Nanobody substitutions against a B30.2/SPRY domain

A tryptophan on a helix marks this site, alongside strands that carry further aromatic side chains and several arginines. The target is a B30.2/SPRY domain-containing protein from Otomorpha, possibly just one domain of it, and the binder is a 120-residue nanobody.

Target sequence: MQHRTYWSFRGTSLYWHRYEAVHRLSSIPPNSSLRLNLCVSLWSDFCSFTLDPNTVEKYILLSEEGRVATYKRRSQKYPEHPERFEGHPQVLCRERVSGFCYWEVKWSGRIVNVAISYKEVPRKGRTDECGFGRNQQSWKLCCSQQGFSFWHDNSRTDIPIPPGSSSIVGVFVNHRAGRLAFYSVSGDTVTLLHRVKTTFSQPLYPGFWVGDRSSVKICVE

Starting nanobody: QVQLQESGGGLVQPGGSLRLSCAASGSISSLNILGWYRQDPGKGRELVALIFIDDYTVYAGSVKGRFTISRDNAKNTVYLEMSSLKPEDTAVYYCNALKFRSSRSVYEFWGQGTQVTVSS

The two are predicted to dock like this:
Amino acid sequence: MQHRTYWSFRGTSLYWHRYEAVHRLSSIPPNSSLRLNLCVSLWSDFCSFTLDPNTVEKYILLSEEGRVATYKRRSQKYPEHPERFEGHPQVLCRERVSGFCYWEVKWSGRIVNVAISYKEVPRKGRTDECGFGRNQQSWKLCCSQQGFSFWHDNSRTDIPIPPGSSSIVGVFVNHRAGRLAFYSVSGDTVTLLHRVKTTFSQPLYPGFWVGDRSSVKICVE
Amino acid sequence: QVQLQESGGGLVQPGGSLRLSCAASGSISSLNILGWYRQDPGKGRELVALIFIDDYTVYAGSVKGRFTISRDNAKNTVYLEMSSLKPEDTAVYYCNALKFRSSRSVYEFWGQGTQVTVSS
């Protein structure tokens, strides 16, 4: 069952599985305990991401139950797989982004890219077709100690480091509305880094490019 | 812990306008969905408008084109601009916020409500 309805008592928004859950919540009398439990359950089912070991490039070590990706200079022993990246140190998540999702990642080290991509992105080679943000199939925020940049279709937008910068990045996707945004997260403060309005014609998957001496963690709280 | 306090309600004639405000005790920049709901006595709360963290907005059909939701992160305030008010818009209006940072951390906050009465 697809749950792609905007939050609306009257059904004025369409067809996001989280929004169908939110629509159900607005139909229930405001019993806060029951309503909150339903919201938490549906949210956790649709926006829970783990790194897919079938896609991970050989220099990336996955750890913490598929929530951490760390670049290692020693090749990891992964079996051959058609979906495995070869060339770019990249990995995709197993779960698709459907409807409305917000999640946070903590990065460390020299450089990481926080991405979303169609599943059809090519896996083998060092070409732009295979690199997140360097093609029409993917979007990324490049995070480094020198600052941030947004990439799509090999087009780069430099983003100044916000005051009080943090190693935590927030990602927001509204698939049906074609909206993507990246944020810098520092304590209670979430600062917009970049937003995109487009059309998403295929399911989206979170992904990461992990540079030498770098690591990224999908935050769970 | 975010506390929400509505203001700006009152009595207005049909066709009139009001601006509701919802002041938050903390930063609203991290709140994923902010909204306004309304309630008649003895009925459930009805969605009026939502604004998402990326400023995408959604409106109930009955208010579309007449109401505008907005927010000011610097003032930690959410607004509902209401115009062309009708007697059926009479209700207690509640500010609502949802905060979620991960798959397991979803929190909901409500204000105390402010009365809007549309009558001649």
């Amino acid at each position: 069952m697809q749950h792609r309805t905007y939050w609306s008592f009257r059904g004025t928004s369409l067809y996001w599985h989280r929004y169908e859950a939110v629509h159900r919540l607005s139909s229930i009398p405001p019993n806060s305990s029951l309503r909150l439990n339903l919201c938490v359950s549906l949210w956790s089912d649709f926006c829970s991401f783990t790194l897919d070991p079938n896609t991970v490039e050989k220099y990336i070590l996955l750890s913490e139950e598929g929530r951490v990706a760390t670049y290692k200079r020693r090749s990891q022993k992964y079996p051959e797989h058609p979906e495995r990246f070869e060339g770019h140190p990249q990995v995709l998540c197993r779960e698709r982004v459907s409807g409305f999702c917000y999640w946070e990642v903590k990065w460390s080290g020299r450089i990481v890219n926080v991405a979303i991509s169609y599943k059809e992105v090519p896996r083998k080679g060092r070409t732009d077709e295979c690199g997140f943000g360097r093609n029409q199939q993917s979007w990324k925020l490049c995070c480094s100690q020198q600052g941030f940049s947004f990439w799509h279709d090999n087009s780069r937008t430099d983003i100044p480091i916000p005051p009080g910068s943090s190693s935590i990045v927030g990602v927001f996707v509204n698939h049906r509305a074609g909206r993507l945004a990246f944020y810098s997260v520092s304590g209670d403060t979430v600062t917009l880094l970049h937003r995109v309005k487009t059309t998403f014609s295929q399911p989206l998957y979170p992904g990461f490019w992990v540079g030498d001496r770098s690591s990224v963690k999908i935050c769970v709280e | 812990q975010v506390q929400l306090q509505e203001s700006g309600g009152g009595l207005v004639q049909p066709g009139g306008s009001l601006r509701l405000s919802c002041a938050a005790s903390g930063s609203i920049s991290s709140l994923n969905i902010l909204g306004w709901y309304r309630q008649d006595p003895g009925k459930g709360r009805e969605l009026v408008a939502l604004i998402f963290i990326d400023d995408y907005t959604v409106y109930a059909g009955s208010v579309k084109g007449r109401f505008t939701i907005s927010r000011d992160n610097a003032k930690n305030t959410v607004y509902l601009e209401m115009s062309s008010l009708k007697p059926e818009d009479t209700a207690v209006y509640y500010c609502n916020a949802l905060k979620f940072r991960s798959s397991r951390s979803v929190y909901e906050f409500w204000g105390q409500g402010t009365q809007v009465t549309v009558s001649s």

Every structure and effect reported here comes from computation, not measurement. Residues are numbered sequentially along each chain, without an antibody numbering scheme. Each step modifies the incumbent, the best design so far, and is compared with it.

Relative to the starting design, Ser105Gly makes the predicted interaction stronger, and this variant becomes the incumbent. In CDR3, the serine grazes target Glu221, while the glycine grazes target Ser44. The pose shifts, and the binder loses Arg45 packing on target Pro30, Ser103 packing on target Ser44, and a salt bridge from Glu108 to target Arg35. These losses do not explain the gain, though glycine may let the loop settle more comfortably.

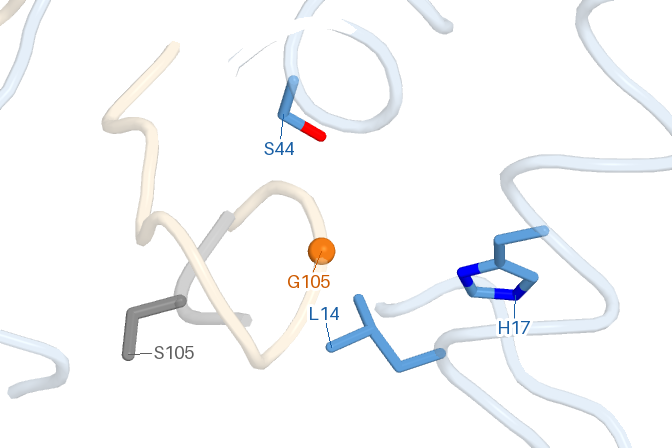
Ser105Gly near target Leu14, His17 and Ser44, with the old binder laid onto the new pose; close-ups show old side chains in gray, new ones in orange and target residues in blue. Each close-up shows one of several predicted models, with close polar atoms joined by dashes; the discussion ignores those that don't recur across predictions.

Bearing Asp55Gly, the binder is predicted to bind less strongly, so the incumbent stays. The CDR2 aspartate forms a salt bridge with target Arg195. Glycine makes no lasting contact and the pose moves, suggesting that the charge pair helps hold this loop in place.

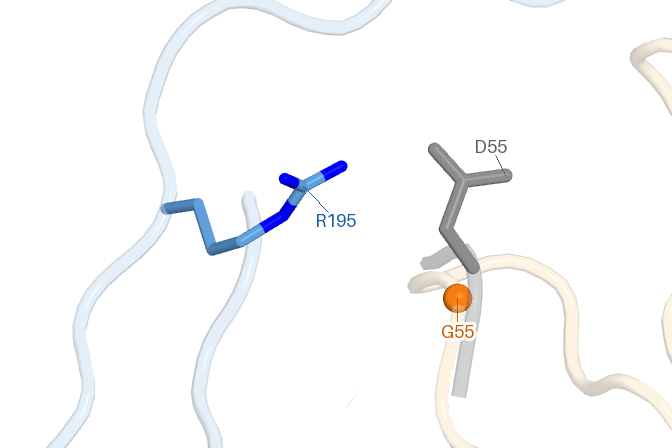
Asp55Gly with target Arg195.

With Arg101Tyr/Tyr107Asp included, the binder is expected to underperform the incumbent by a wide margin. In the incumbent's CDR3, Arg101 lies against target Glu221 and forms a salt bridge, while Tyr107 packs on and hydrogen-bonds to target Arg4. The variant cannot be placed reliably. Losing either the positive charge or the ring could be responsible.

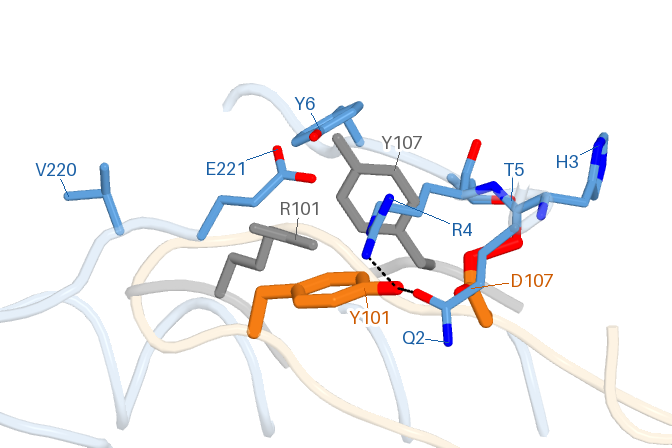
Arg101Tyr/Tyr107Asp with target residues including Arg4, Val220 and Glu221.

In the presence of Ile33Pro, modelled binding appears diminished. The CDR1 isoleucine rests on target Phe100, a contact proline does not maintain. Binder Ser27 also loses its hydrogen bond to the backbone of target Asp188, and binder Asn32 leaves target Tyr102. Proline's constrained backbone may disturb the loop around it.

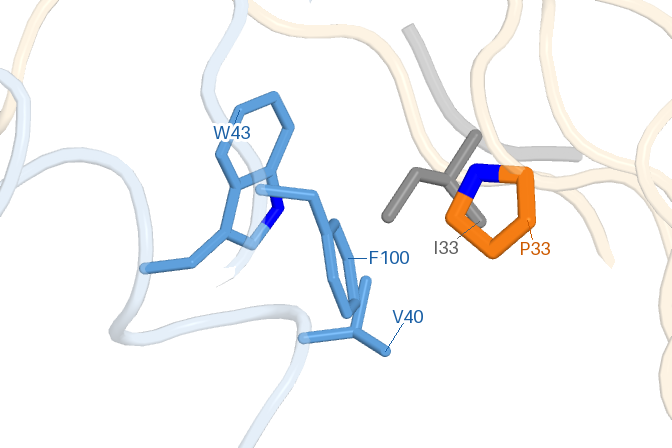
Ile33Pro with target Val40, Trp43 and Phe100.

Predicted binding strength for Lys99Arg/Ser102Gly seems level with the incumbent, and the pair is not kept. In CDR3, Lys99 has no steady partner and the arginine only brushes target Asp188. Gly102 trades the serine's faint contacts for a backbone-to-backbone hydrogen bond with target Tyr102. The pose shifts and binder Ser103 comes to rest on target Ser48, with no net benefit.

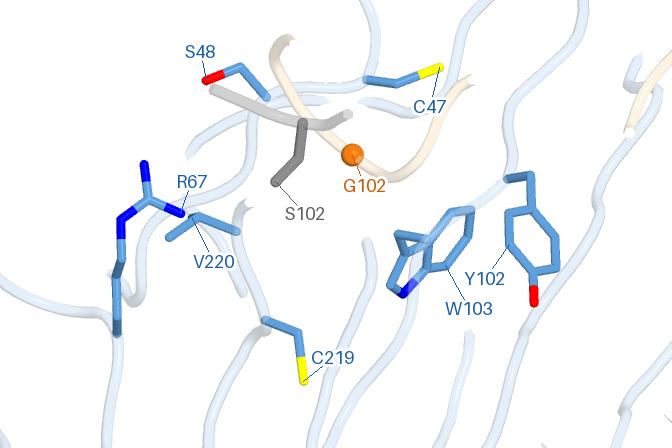
Ser102Gly with target residues including Ser48, Tyr102 and Val220.

Relative to the incumbent, Val58Tyr makes the predicted interaction much weaker. This CDR2 valine has no persistent contact with the target, and the variant has no dependable pose, so the contacts offer no explanation.

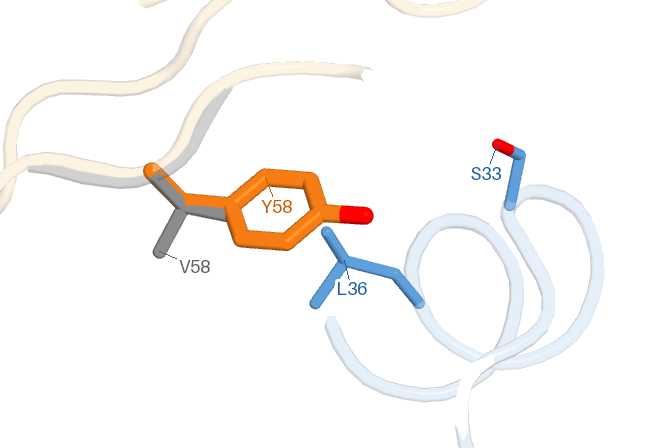
Val58Tyr laid onto the earlier design's pose, with target Ser33 and Leu36.

Bearing Ile53Leu, the binder is computed to bind less strongly. The CDR2 isoleucine packs against target Tyr102, Phe172 and Tyr183. Leucine keeps both tyrosines and the backbone hydrogen bond to Tyr183, but exchanges Phe172 for target Val190. In the shifted pose, binder Ser102 gains contacts with target Val220 and Glu221, while hydrogen bonds from binder Ser27 to target Asp188 and from binder Asp54 to target Arg179 disappear. Isoleucine's branching probably fits this aromatic cluster better.

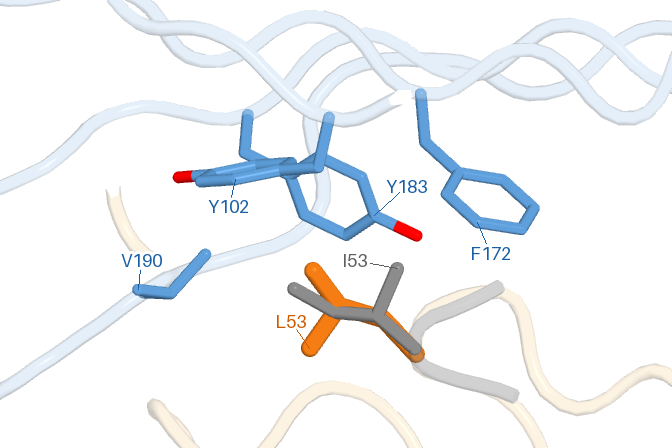
Ile53Leu with target Tyr102, Phe172, Tyr183 and Val190.

With Ser102Gly included on its own, the binder is expected to underperform the incumbent. The serine lightly touches target Ser44, Cys47, Ser48, Cys219 and Val220, whereas glycine holds no steady contact. The pose moves, separating binder Ser27 from target Asp188 and binder Ile53 from target Tyr102. The cost may lie in those more distant losses.

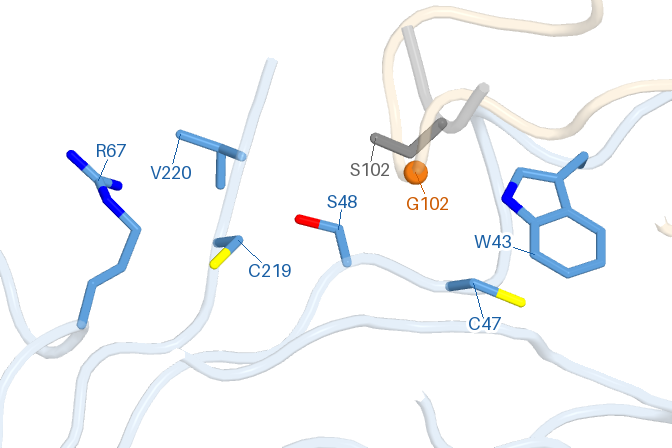
Ser102Gly with target residues including Cys47, Ser48, Cys219 and Val220.

In the presence of Ser103Trp/Tyr107Val, predicted binding appears greatly diminished. In CDR3, Ser103 sits against target Val220 and hydrogen-bonds to its backbone, and Tyr107 engages target Arg4. No convincing pose emerges for the variant. Tryptophan may be too bulky, or valine too short and nonpolar, but the two effects cannot be separated.

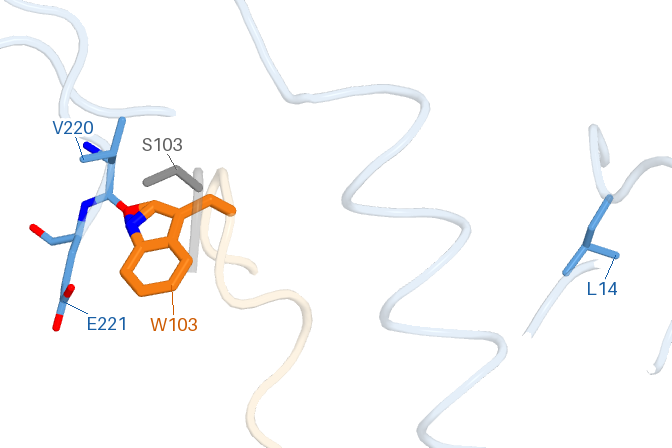
Ser103Trp with target Leu14, Val220 and Glu221.

Computed binding strength for Ser29Tyr seems far lower than for the incumbent. The CDR1 serine nestles against target Val190 and hydrogen-bonds to its backbone, while the tyrosine variant lacks a reliable pose. A large ring probably cannot sit so close to the target's main chain.

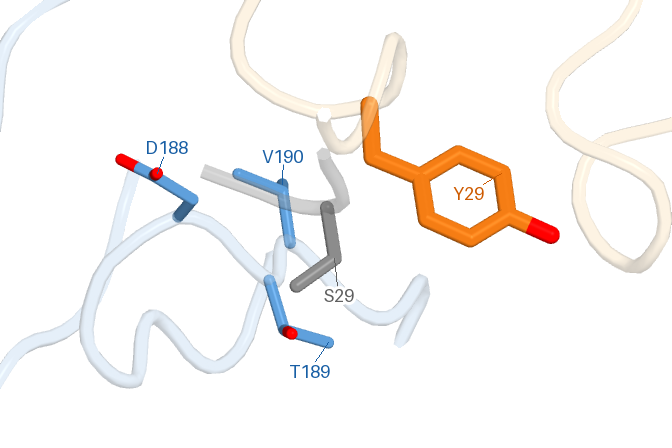
Ser29Tyr with target Asp188, Thr189 and Val190.

Relative to the incumbent, Ser102Val makes the modelled interaction weaker. Valine replaces the serine's glancing contacts with packing on target Ser48 and Trp103, and the pose shifts. The added packing does not explain the decline, though accommodating it may displace CDR3.

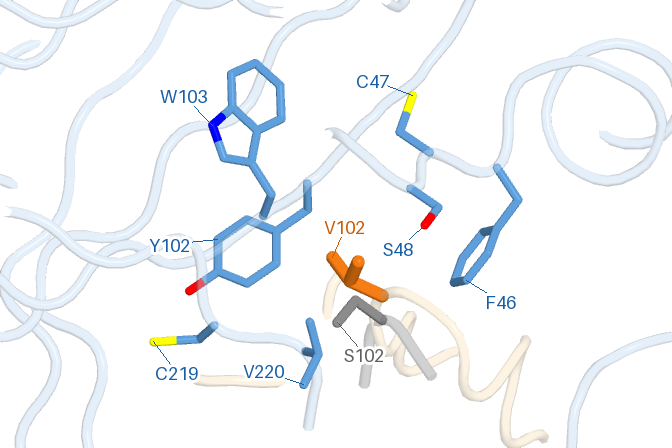
Ser102Val with target residues including Ser48 and Trp103.

Bearing Asp54Asn, the binder is predicted to bind far less strongly. The CDR2 aspartate packs on target Phe172, forms a salt bridge with target Arg179, and makes backbone hydrogen bonds with that arginine and target Tyr183. Asparagine has nearly the same shape but no charge, and the variant finds no trustworthy pose. The negative charge is therefore likely to matter.

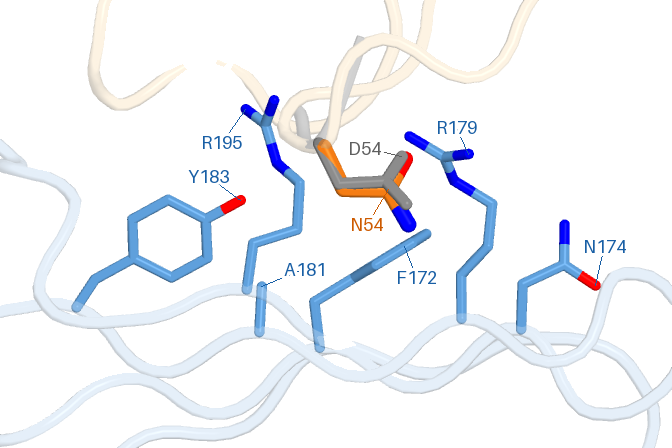
Asp54Asn laid onto the earlier design's pose, with target residues including Phe172, Arg179 and Tyr183.

With Ser29Arg included, the binder is expected to fall well short of the incumbent. The serine's close contact with target Val190 gives way to an uncertain pose, even though target Asp188 offers an opposite charge nearby. As with tyrosine, size is the likely problem.

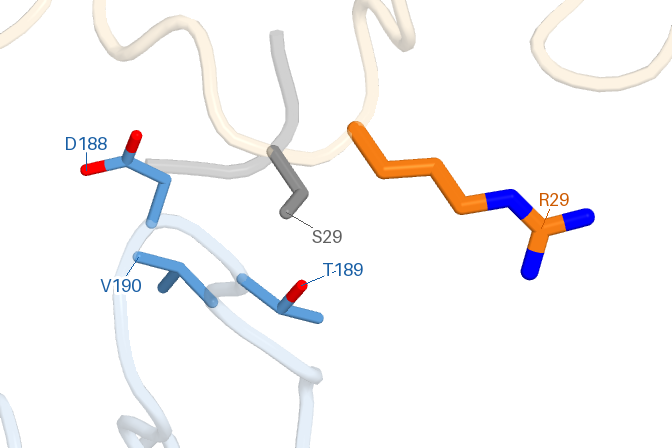
Ser29Arg with target Asp188, Thr189 and Val190.

In the presence of Asp54Ala, modelled binding appears sharply diminished. Alanine cannot form the salt bridge to target Arg179, and the complex again cannot be placed with confidence. Two neutral replacements of different size now point to a need for the carboxylate.

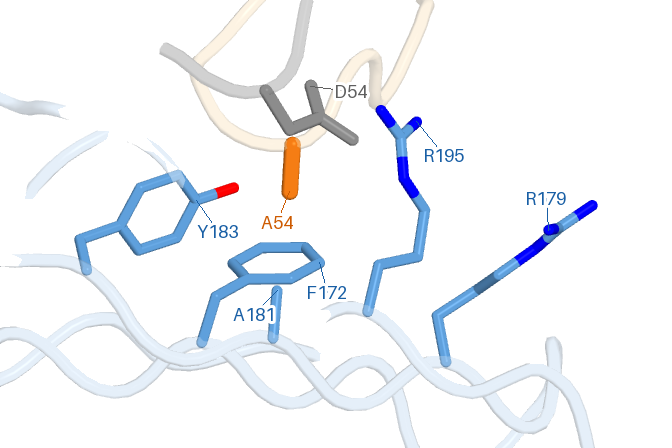
Asp54Ala with target residues including Phe172, Arg179 and Arg195.

Predicted binding strength for Asn32Ile/Val58Tyr seems higher than for the incumbent, and both substitutions are carried forward. In CDR1, Asn32 packs on target Tyr102, while isoleucine reaches both that ring and target Trp43. The pose shifts, bringing binder Val106 onto Trp43 too. Tyr58, like the valine, has no steady contact. Since Val58Tyr alone fares badly, Ile32 plausibly drives the gain by offering a nonpolar surface to two aromatic rings, although it is never tested without Tyr58.

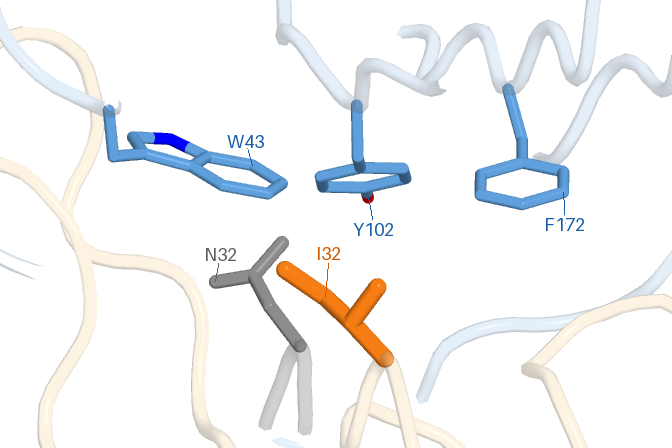
Asn32Ile with target Trp43, Tyr102 and Phe172.

Relative to the new incumbent, Phe52Glu makes the predicted interaction much weaker. The CDR2 phenylalanine packs against target Phe100 and Phe172, and the glutamate variant has no credible pose. Replacing a ring with a charge on this hydrophobic patch probably sacrifices packing and adds a desolvation cost.

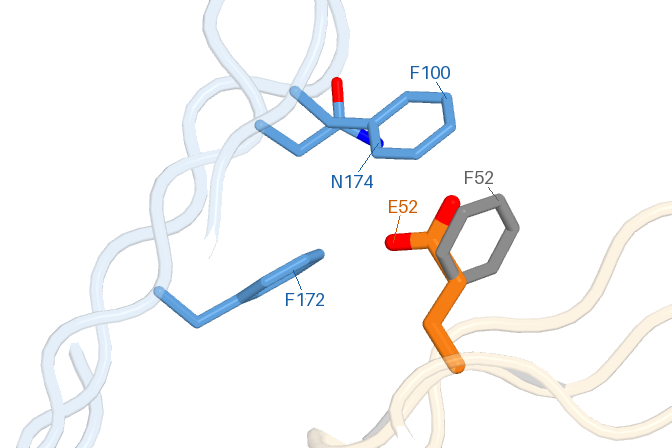
Phe52Glu laid onto the earlier design's pose, with target Phe100, Phe172 and Asn174.

Bearing Ser102Gly, the binder is now predicted to bind more strongly, and the substitution is kept. In this incumbent the serine packs on target Val220, whereas glycine only skims target Trp43, Val220 and Glu221. The pose shifts, and binder Ser103 gains a backbone-to-backbone hydrogen bond with Val220. The same substitution is unfavorable before Asn32Ile/Val58Tyr, so any benefit from flexibility seems to depend on how the rest of the binder sits.

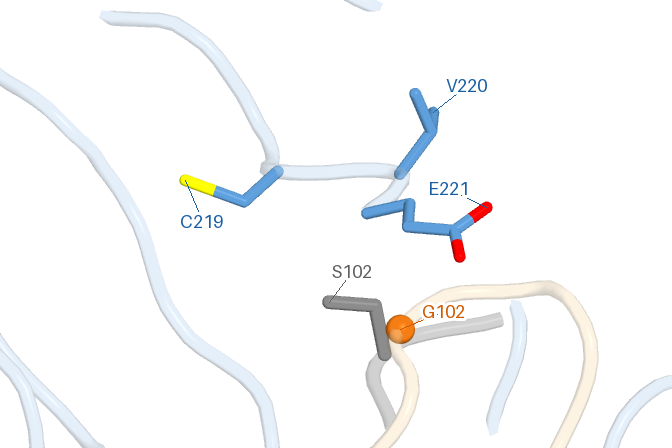
Ser102Gly with target Cys219, Val220 and Glu221.

The best design overall is Asn32Ile/Val58Tyr/Ser102Gly/Ser105Gly, which has a confidently modelled interface and is predicted to bind far more strongly than the start.

Final nanobody: QVQLQESGGGLVQPGGSLRLSCAASGSISSLIILGWYRQDPGKGRELVALIFIDDYTYYAGSVKGRFTISRDNAKNTVYLEMSSLKPEDTAVYYCNALKFRGSRGVYEFWGQGTQVTVSS

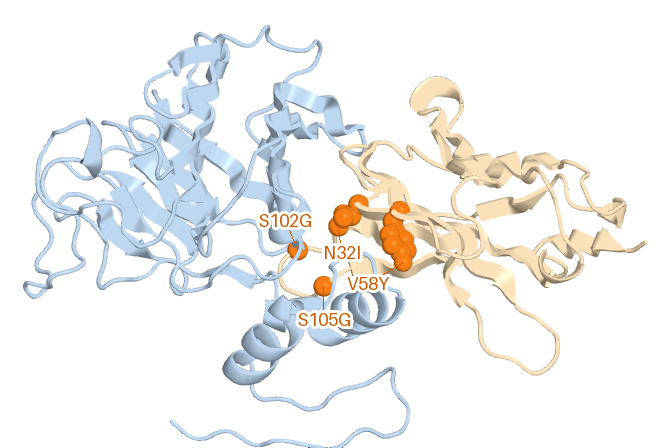
The final complex, with the target in pale blue, the binder in pale orange and side chains that differ from the start as orange spheres.

The predictions favor a binder that covers the target's aromatic surface of Trp43, Phe100, Tyr102, Phe172 and Tyr183 with well-fitted hydrophobic side chains. On the binder, these are isoleucines at 32, 33 and 53 and phenylalanine at 52, supported by Phe100 and Val106 in CDR3. They also favor aspartates at binder positions 54 and 55, paired with target Arg179 and Arg195, and a small serine at binder position 29 against the backbone of target Val190. In CDR3, they favor glycine at 105 and, in the final background, at 102, with binder Ser103 bonded to the backbone of target Val220.

The binder changes that the predictions disfavor are bulk at 29, proline at 33, glutamate at 52, leucine at 53, loss of charge at 54 or 55, and valine at 102. Both paired substitutions that remove Tyr107 also fare poorly, though its own share is unresolved. Tyr58 and Gly102 call for fresh evaluation in any other background, because their predicted outcomes vary with the substitutions around them.